# Side-chain changes in a minibinder for prefoldin subunit 1

A phenylalanine stood out from a helix near the target's C-terminus, offering an aromatic surface in a site otherwise rich in leucines, glutamines and charged residues. The target was prefoldin subunit 1 from Agaricomycotina, and its partner was a helical minibinder of 76 residues. Nothing was measured: all structures and binding effects were a model's predictions.

Target sequence: MSTLSDDTLRKILLQIQTQAITSQKQLAVVKAQITSKEKERRILALQVKELGNVPGDGGMYKGVGKMFIEQPRQEINKENVEQEKQLAEDVQNLSKKAKYLEKQFDEANNQLKDIFHAQKRQEQS

Starting binder: SRIERALDATEAFLEWLDEAPSEEFRRVARRGLARVDRLQRAVRAGPSPEELDRLQAEANEVFQEGVAAAFERLSQ

Co-folded model of the target and the binder:
């Protein structure tokens, strides 16, 4: 006797399909967010490198709209450090979410694989 | 890889569908299995990240079409 009725199998397929689709969609969004944040970190690193080439006794300027305002080097460095810290925390949190979503997606696919391999063996016996 | 695991699951599912008594469902399964085979080869060829995203989208499409056919089979 089959261990799963057609109605039960249909409900399980729907649950697996929903979990796989949802996890895949959410993972794609999270990966795009990580890519965007990592791009921002790279741009910031290049800006910091370029500012390091400016003579240390010269003023530094920050873009404010179309204008540049002279700022002390220490304040610009502090802002860069804080921005890097925020971006790093964002990437770390998004990476943890991505790992969780990957696990959920893998579990859904493994369940699908196992169910249909078991169902095929039942139908062949 | 994640896409390889998804393709393996889709393959197992479509092999089950290929044993259906209805030729309609077997035809859907054979089309899907051919697409899975092509996708598996493309993934093994070492695609760029952009190509991998496109292959993942097609793999999801094959999966969804197979599930729709399975719902039809189970609703008969």
């Amino acid at each position: 006797m089959s261990t799963l009725s057609d109605d039960t199998l249909r409900k399980i397929l729907l649950q697996i399909q929903t979990q796989a689709i949802t996890s895949q969609k959410q993972l794609a969004v999270v990966k795009a967010q990580i890519t965007s944040k990592e791009k921002e970190r790279r741009i910031l690193a290049l800006q910091v490198k370029e500012l390091g080439n400016v003579p240390g006794d010269g003023g530094m300027y920050k873009g404010v709209g179309k204008m540049f305002i002279e700022q002390p080097r220490q304040e610009i460095n502090k802002e860069n450090v804080e921005q890097e810290k925020q971006l790093a925390e964002d990437v770390q949190n998004l990476s943890k979410k991505a790992k969780y979503l990957e696990k959920q997606f893998d579990e859904a696919n493994n369940q699908l694989k196992d169910i249909f391999h078991a169902q095929k063996r039942q139908e062949q016996s | 890889s994640r896409i390889e695991r998804a393709l393996d699951a889709t393959e197992a599912f479509l092999e089950w569908l290929d044993e259906a008594p209805s030729e309609e469902f077997r035809r859907v399964a054979r089309r899907g299995l051919a697409r899975v085979d092509r996708l598996q080869r493309a993934v093994r060829a070492g695609p760029s990240p952009e190509e991998l995203d496109r292959l993942q989208a097609e793999a999801n499409e094959v999966f969804q079409e197979g599930v729709a056919a399975a719902f039809e089979r189970l609703s008969q």

That phenylalanine, target F116, met F13 and W16 of the binder's helix 1, which ran along the target from about E102 to Q124. The binder's helix 3 mostly covered the target's N-terminal stretch, from D6 to Q24.

## Step 1: R5Y+D8Y+F63Y+F71E

Together, these changes were expected to hurt. In the starting binder, R5 formed a salt bridge with target D106, D8 grazed K113, F63 rested on L112, and F71 lay against target R10, L13 and L14. The variant could not be placed reliably. Losing the salt bridge or putting a carboxylate beside leucines could each have been costly, but neither was isolated.

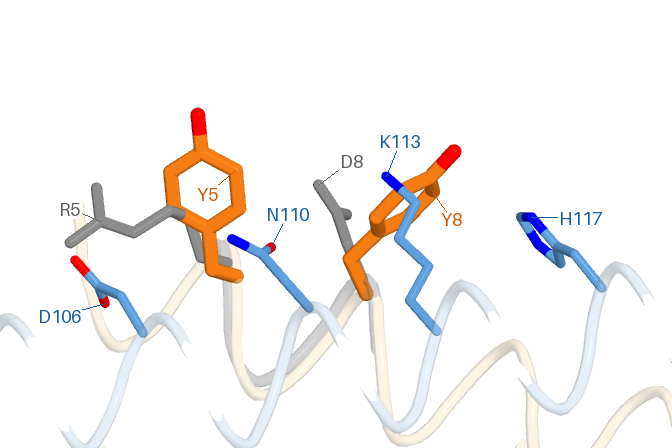
R5Y+D8Y overlaid on the earlier pose, with old side chains in gray, new ones in orange, and target D106, N110, K113 and H117 in blue. These views use one predicted model apiece and draw its polar contacts as dashes; only those that persist from model to model count as bonds in the text.

## Step 2: A9E+F13I+E19N+N60D

Computed binding stayed about level with this set, which was not kept. Binder E9 reached beyond target N109 to L112 and K113, hydrogen bonding to the latter's backbone. Meanwhile, binder I13 held target F116 but lost L112, N19 gave up a hydrogen bond to target Q124, and D60 still met target Q24. Gains and losses may have cancelled.

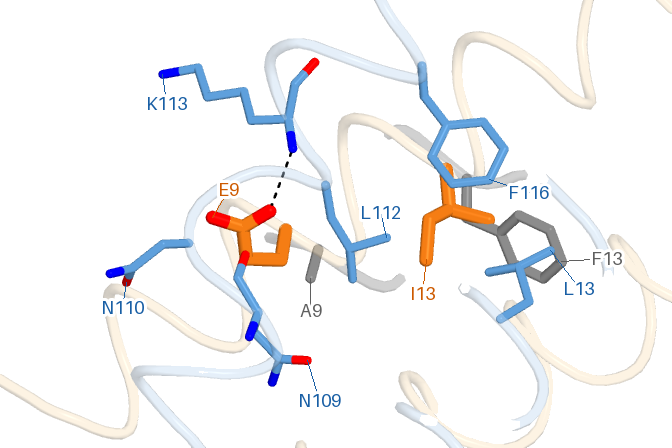
A9E+F13I beside target N109, L112, K113 and F116.

## Step 3: F13W

F13W was predicted to diminish binding. The binder's phenylalanine had nestled against target L112 and F116, and no dependable arrangement emerged with tryptophan. Both side chains are hydrophobic and aromatic, so the larger indole may simply have lacked room.

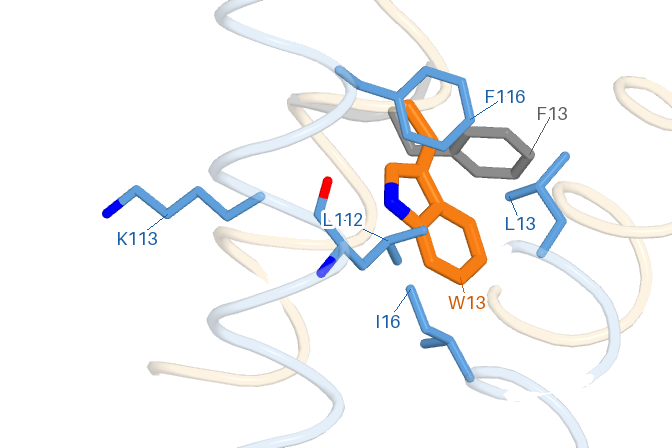
F13W superimposed on the earlier pose near target L13, I16, L112 and F116.

## Step 4: W16F+E19R+V62I+F71Y

Computed binding went down with this combination. Binder W16 had contacted target F116 and Q119 and hydrogen bonded to E123, a bond that a phenylalanine side chain cannot supply. F71Y added a hydroxyl near target leucines, E19R reversed a charge near target K120 and E123, and V62 had no consistent contact. With the variant's placement uncertain, the cause stayed open.

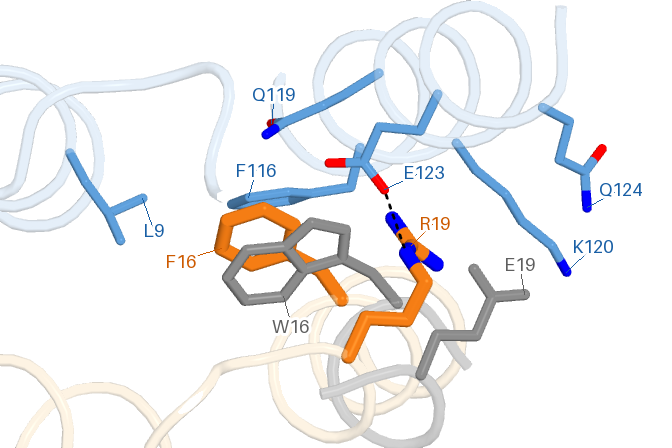
W16F+E19R with target F116, Q119, K120 and E123.

## Step 5: R5H+A12L+E19D+S75R

This group was expected to hurt, and it yielded no trustworthy complex. Histidine, shorter than arginine and mostly neutral, was unlikely to preserve the salt bridge to target D106. A12L also added bulk against target K113 and H117, E19D shortened a side chain that had reached target Q124, and S75R put a positive charge near target R10. Any of these could have contributed.

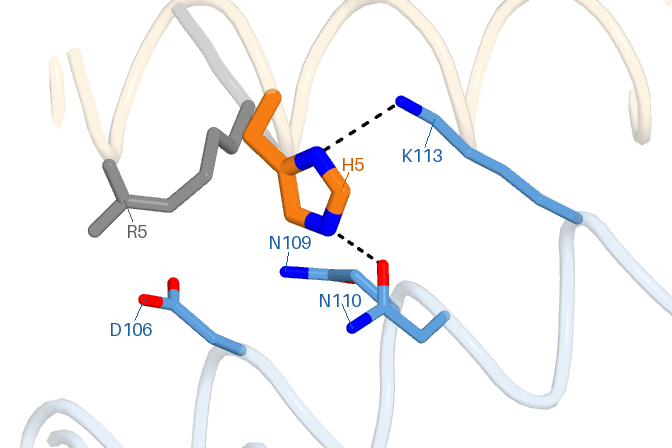
R5H near target D106, N109, N110 and K113.

## Step 6: R5M

With R5M alone, computed binding went down. Methionine retains much of arginine's length and flexibility but has no charge to pair with target D106. Although the new contacts could not be established, the result suggested that the salt bridge mattered. The starting binder remained the best design so far.

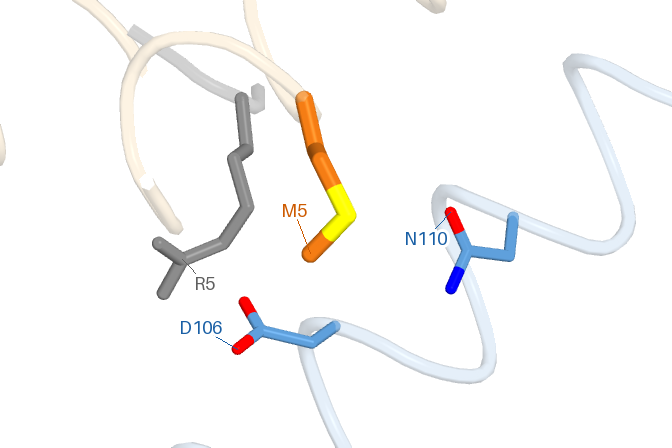
R5M opposite target D106 and N110.

## Step 7: R2S

R2S was predicted to boost binding. At the beginning of helix 1, arginine had leaned on target L27, E102 and F105, but it also sat near the positive target K31. Serine removed that pairing of like charges and hydrogen bonded to target D106, which plausibly outweighed the lost packing. This variant became the best design so far.

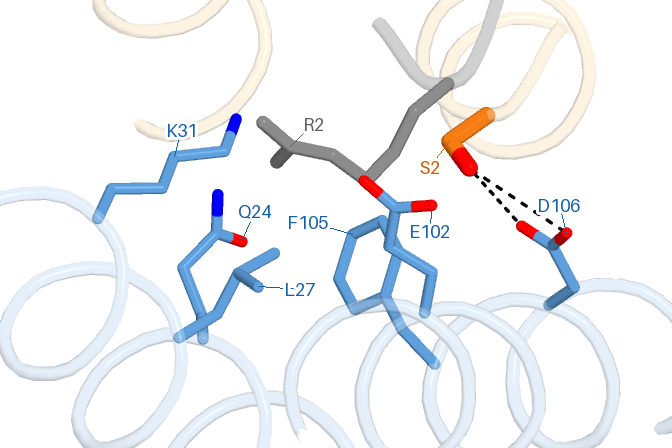
R2S among target L27, K31, E102, F105 and D106.

## Step 8: F63L

Made on top of R2S, F63L was expected to hurt. The ring on helix 3 had pressed against target L112, whereas leucine only brushed N109 and L112. Binder V67 also lost contact with target L13. Leucine apparently gave up reach without offering another interaction in return.

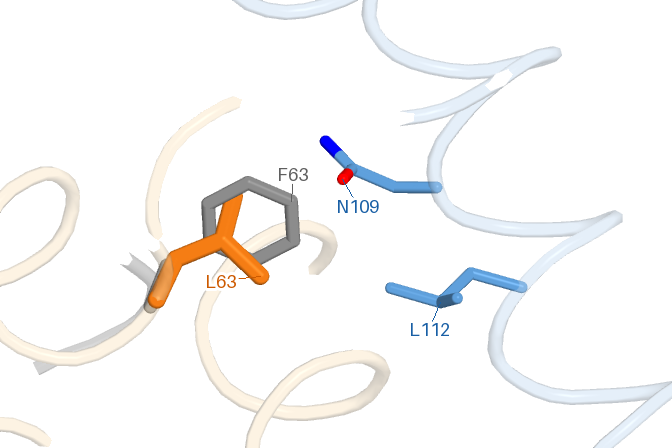
F63L next to target N109 and L112.

## Step 9: V67F

Computed binding went up sharply with V67F. Both side chains on helix 3 touched target L13 and Q17, so the ring probably filled the same space more completely than valine had. Elsewhere, binder W16 gained packing against target K120 and E123, and Q56 met target Q24, although A9 and F13 slipped off target L112. The best design so far now carried R2S+V67F.

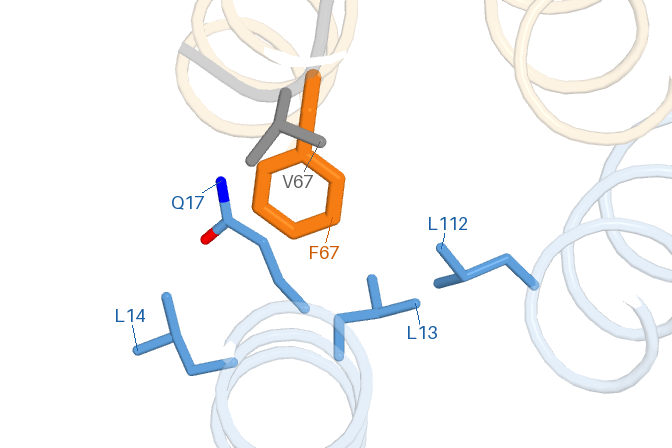
V67F facing target L13, L14, Q17 and L112.

## Step 10: S2R+S22K+F63Q+F71H

These changes were predicted to diminish binding greatly, and no clear binding mode remained. S2R undid the earlier favorable change, while F63Q and F71H put more polar groups where rings had met target L112 and L14, respectively. S22K lay in a binder loop without lasting target contact. The loss could not be divided among the four.

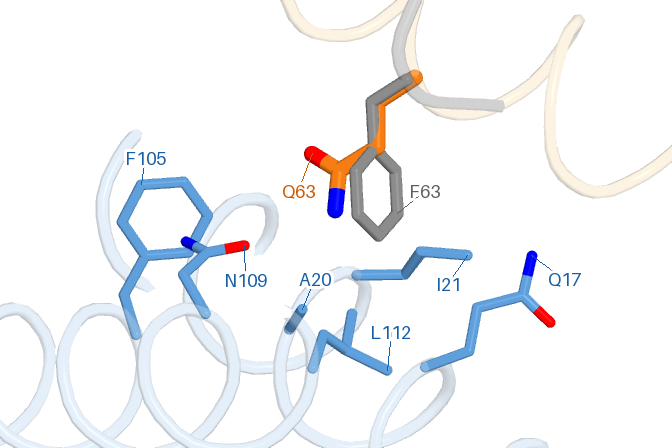
F63Q laid onto the earlier pose, with target Q17, I21, N109 and L112.

## Step 11: F13L

F13L was expected to make little difference and was set aside. Binder L13 touched target L112 as well as F116, where phenylalanine had by then touched only F116. However, binder W16 lost target Q119, K120 and its hydrogen bond to E123. Binder position 13 seemed able to do without an aromatic ring.

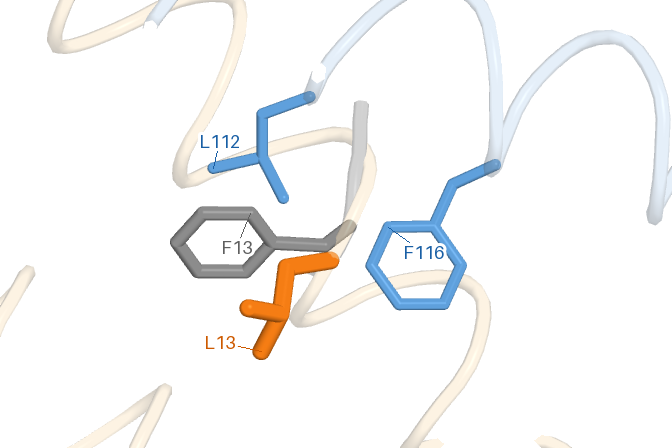
F13L alongside target L112 and F116.

## Step 12: F67S

Computed binding went down steeply with F67S. Serine hydrogen bonded to target Q17 but no longer reached target L13, and binder F71 traded target R10 for L13 and Q17. A hydrogen bond must compete with water, and this one probably could not repay the loss of buried hydrophobic surface.

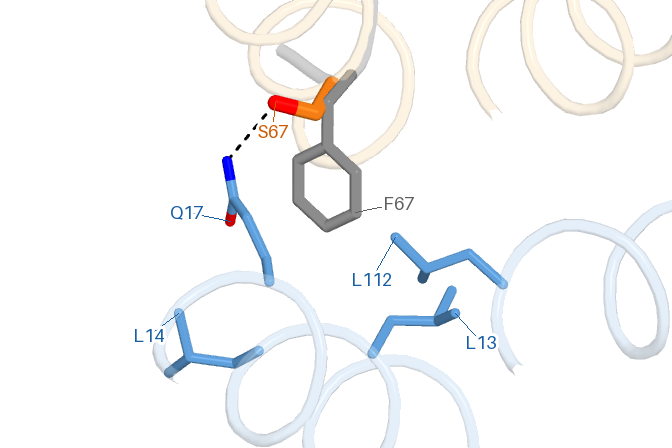
F67S near target L13, L14, Q17 and L112.

## Step 13: F67N

F67N was expected to hurt badly. Asparagine, though larger than serine, made the same exchange, bonding to target Q17 and abandoning target L13. Two polar replacements with one result strengthened the inference that this position needed nonpolar bulk.

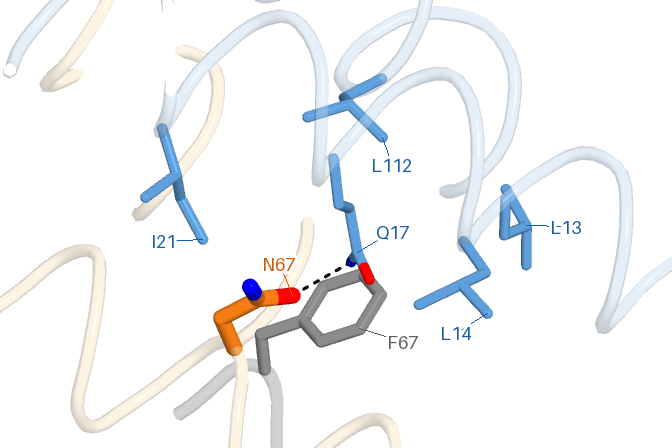
F67N with target L13, Q17, I21 and L112.

## Step 14: F63Q

On its own, F63Q left computed binding essentially unchanged and was not adopted. Glutamine lost the ring's contact with target Q17 but stayed against L112 and added a hydrogen bond to target N109. That compensation may explain why a polar amide was tolerated where leucine had not been.

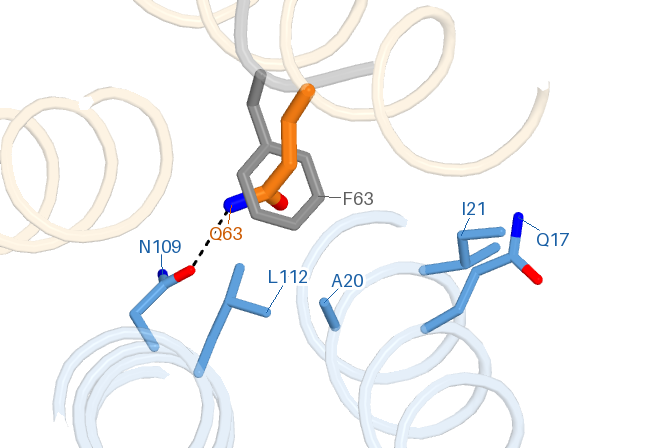
F63Q beside target Q17, N109 and L112.

## Step 15: P47V

P47V was predicted to diminish binding severely. Binder P47 sat in a loop with no stable target contact, and the variant could not be positioned with confidence, so contacts did not explain the result. Proline restricts the backbone and may have helped set the turn leading into helix 3.

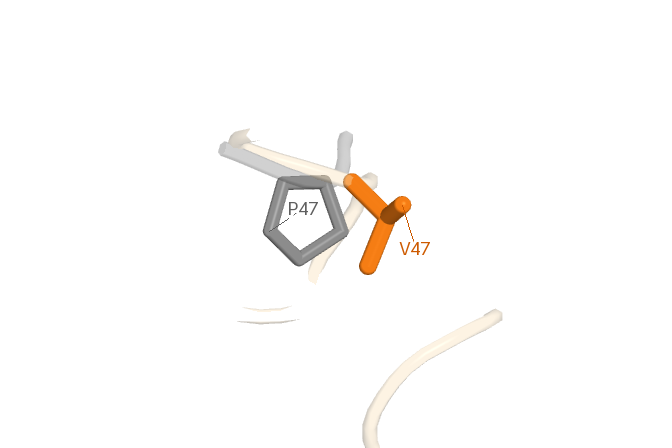
P47V overlaid on the earlier pose, with no target residue near enough to draw.

## Step 16: F13L+E19R+N60T+F63Q

Computed binding went up with this combination. Binder E19 had formed a salt bridge with target K120 but lay near the negative E123; R19 paired with E123 instead and still rested against K120. Binder L13 met target L112 and F116, Q63 hydrogen bonded to target N109, and T60 only skimmed target I21 and Q24. Binder Q64 gained a hydrogen bond to target Q17, while W16 lost its bond to target E123.

F13L and F63Q had each been neutral alone, making the charge reversal an attractive explanation. Yet E19R was never isolated and had also appeared in the unfavorable set of step 4, so the credit belonged to the group. All four changes joined the best design so far.

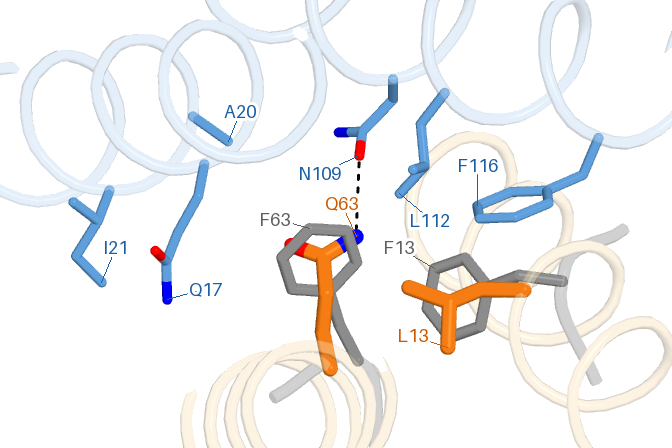
F63Q+F13L among target Q17, N109, L112 and F116.

## Step 17: F71H

F71H was expected neither to help nor to hurt, and phenylalanine stayed. It had covered target R10, L13, L14 and Q17; histidine kept both leucines, lost R10 and hydrogen bonded to Q17. A flat ring with a polar partner nearby seemed an adequate substitute in this setting.

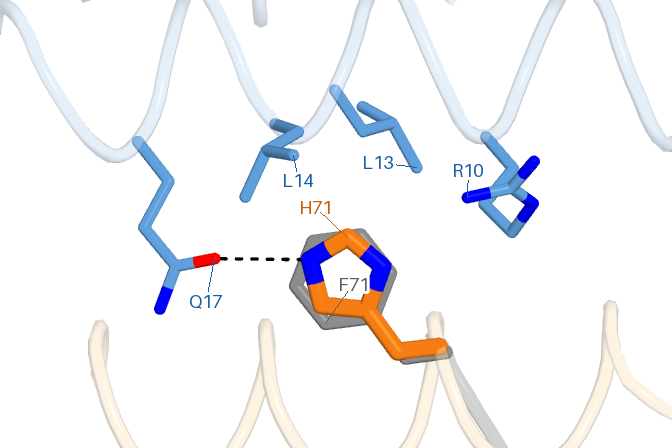
F71H facing target R10, L13, L14 and Q17.

## Step 18: A6H+A12L+W16L+F67W

This set was predicted to diminish binding markedly, leaving no credible placement. Binder A6 and A12 had sat against target F105 and K113, respectively, where larger groups might clash. W16L shrank a partner of target F116, and F67W enlarged a ring already fitted against target L13, Q17 and L112. Both crowding and lost packing were plausible, but no single change could be blamed.

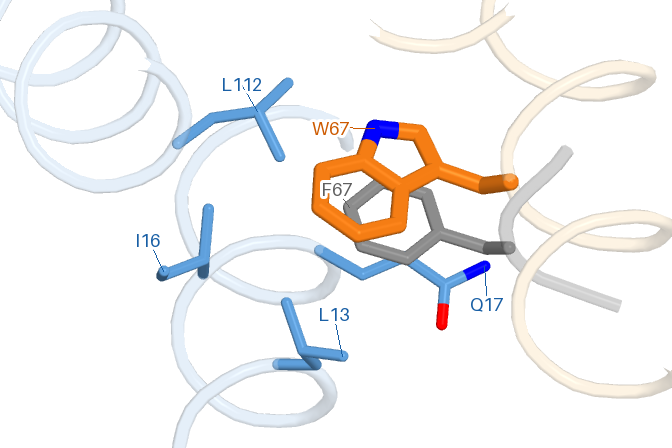
F67W near target L13, I16, Q17 and L112.

## Step 19: L13M

Computed binding held roughly steady with the binder's L13M, which was not carried forward. Methionine touched target L112 and F116 just as leucine had, consistent with a position that accepted several medium-sized hydrophobic shapes.

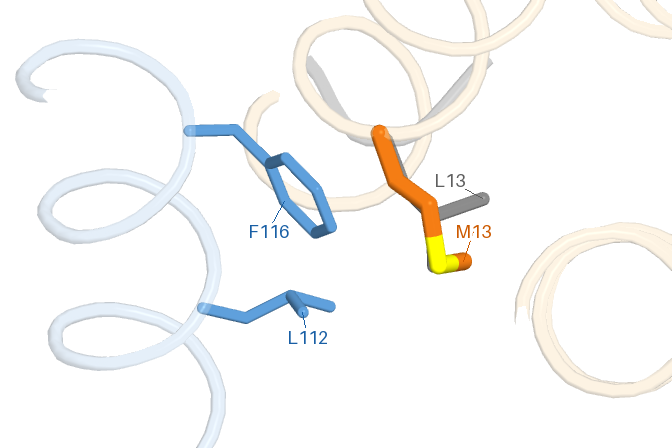
Binder L13M beside target L112 and F116.

## The final design: R2S+F13L+E19R+N60T+F63Q+V67F

The best design overall came from step 16 and was predicted to bind far better than the start, with a confidently modelled interface.

Final binder: SSIERALDATEALLEWLDRAPSEEFRRVARRGLARVDRLQRAVRAGPSPEELDRLQAEATEVQQEGFAAAFERLSQ

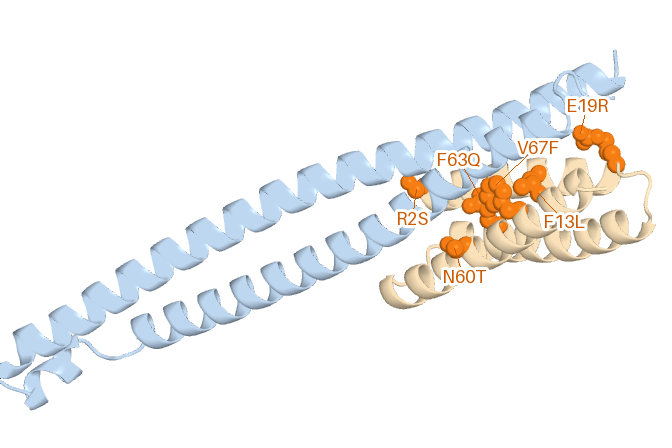
The whole final complex, with the target in pale blue, the binder in pale orange, and side chains that differ from the start as orange spheres.

## What this target wanted from a binder

The predictions most clearly favored phenylalanine at binder position 67, against target L13, Q17 and L112. Along the same helix, position 71 accepted phenylalanine or histidine over target L13 and L14. Position 63 suited either a ring reaching target L112 or a glutamine bonding to N109.

On helix 1, they favored serine at position 2 and arginine at 5, both engaging target D106. Binder position 13 took leucine, methionine or phenylalanine against target F116. Arginine at 19, opposite target E123, was supported only as part of a group. The case for keeping binder W16 and the alanines at 6 and 12 likewise rested on combined changes.

The predictions argued against small polar residues at binder position 67, leucine at 63, tryptophan at 13, arginine at 2 and loss of the charge at 5. They also favored keeping the loop proline at 47, even though it had no steady contact with the target.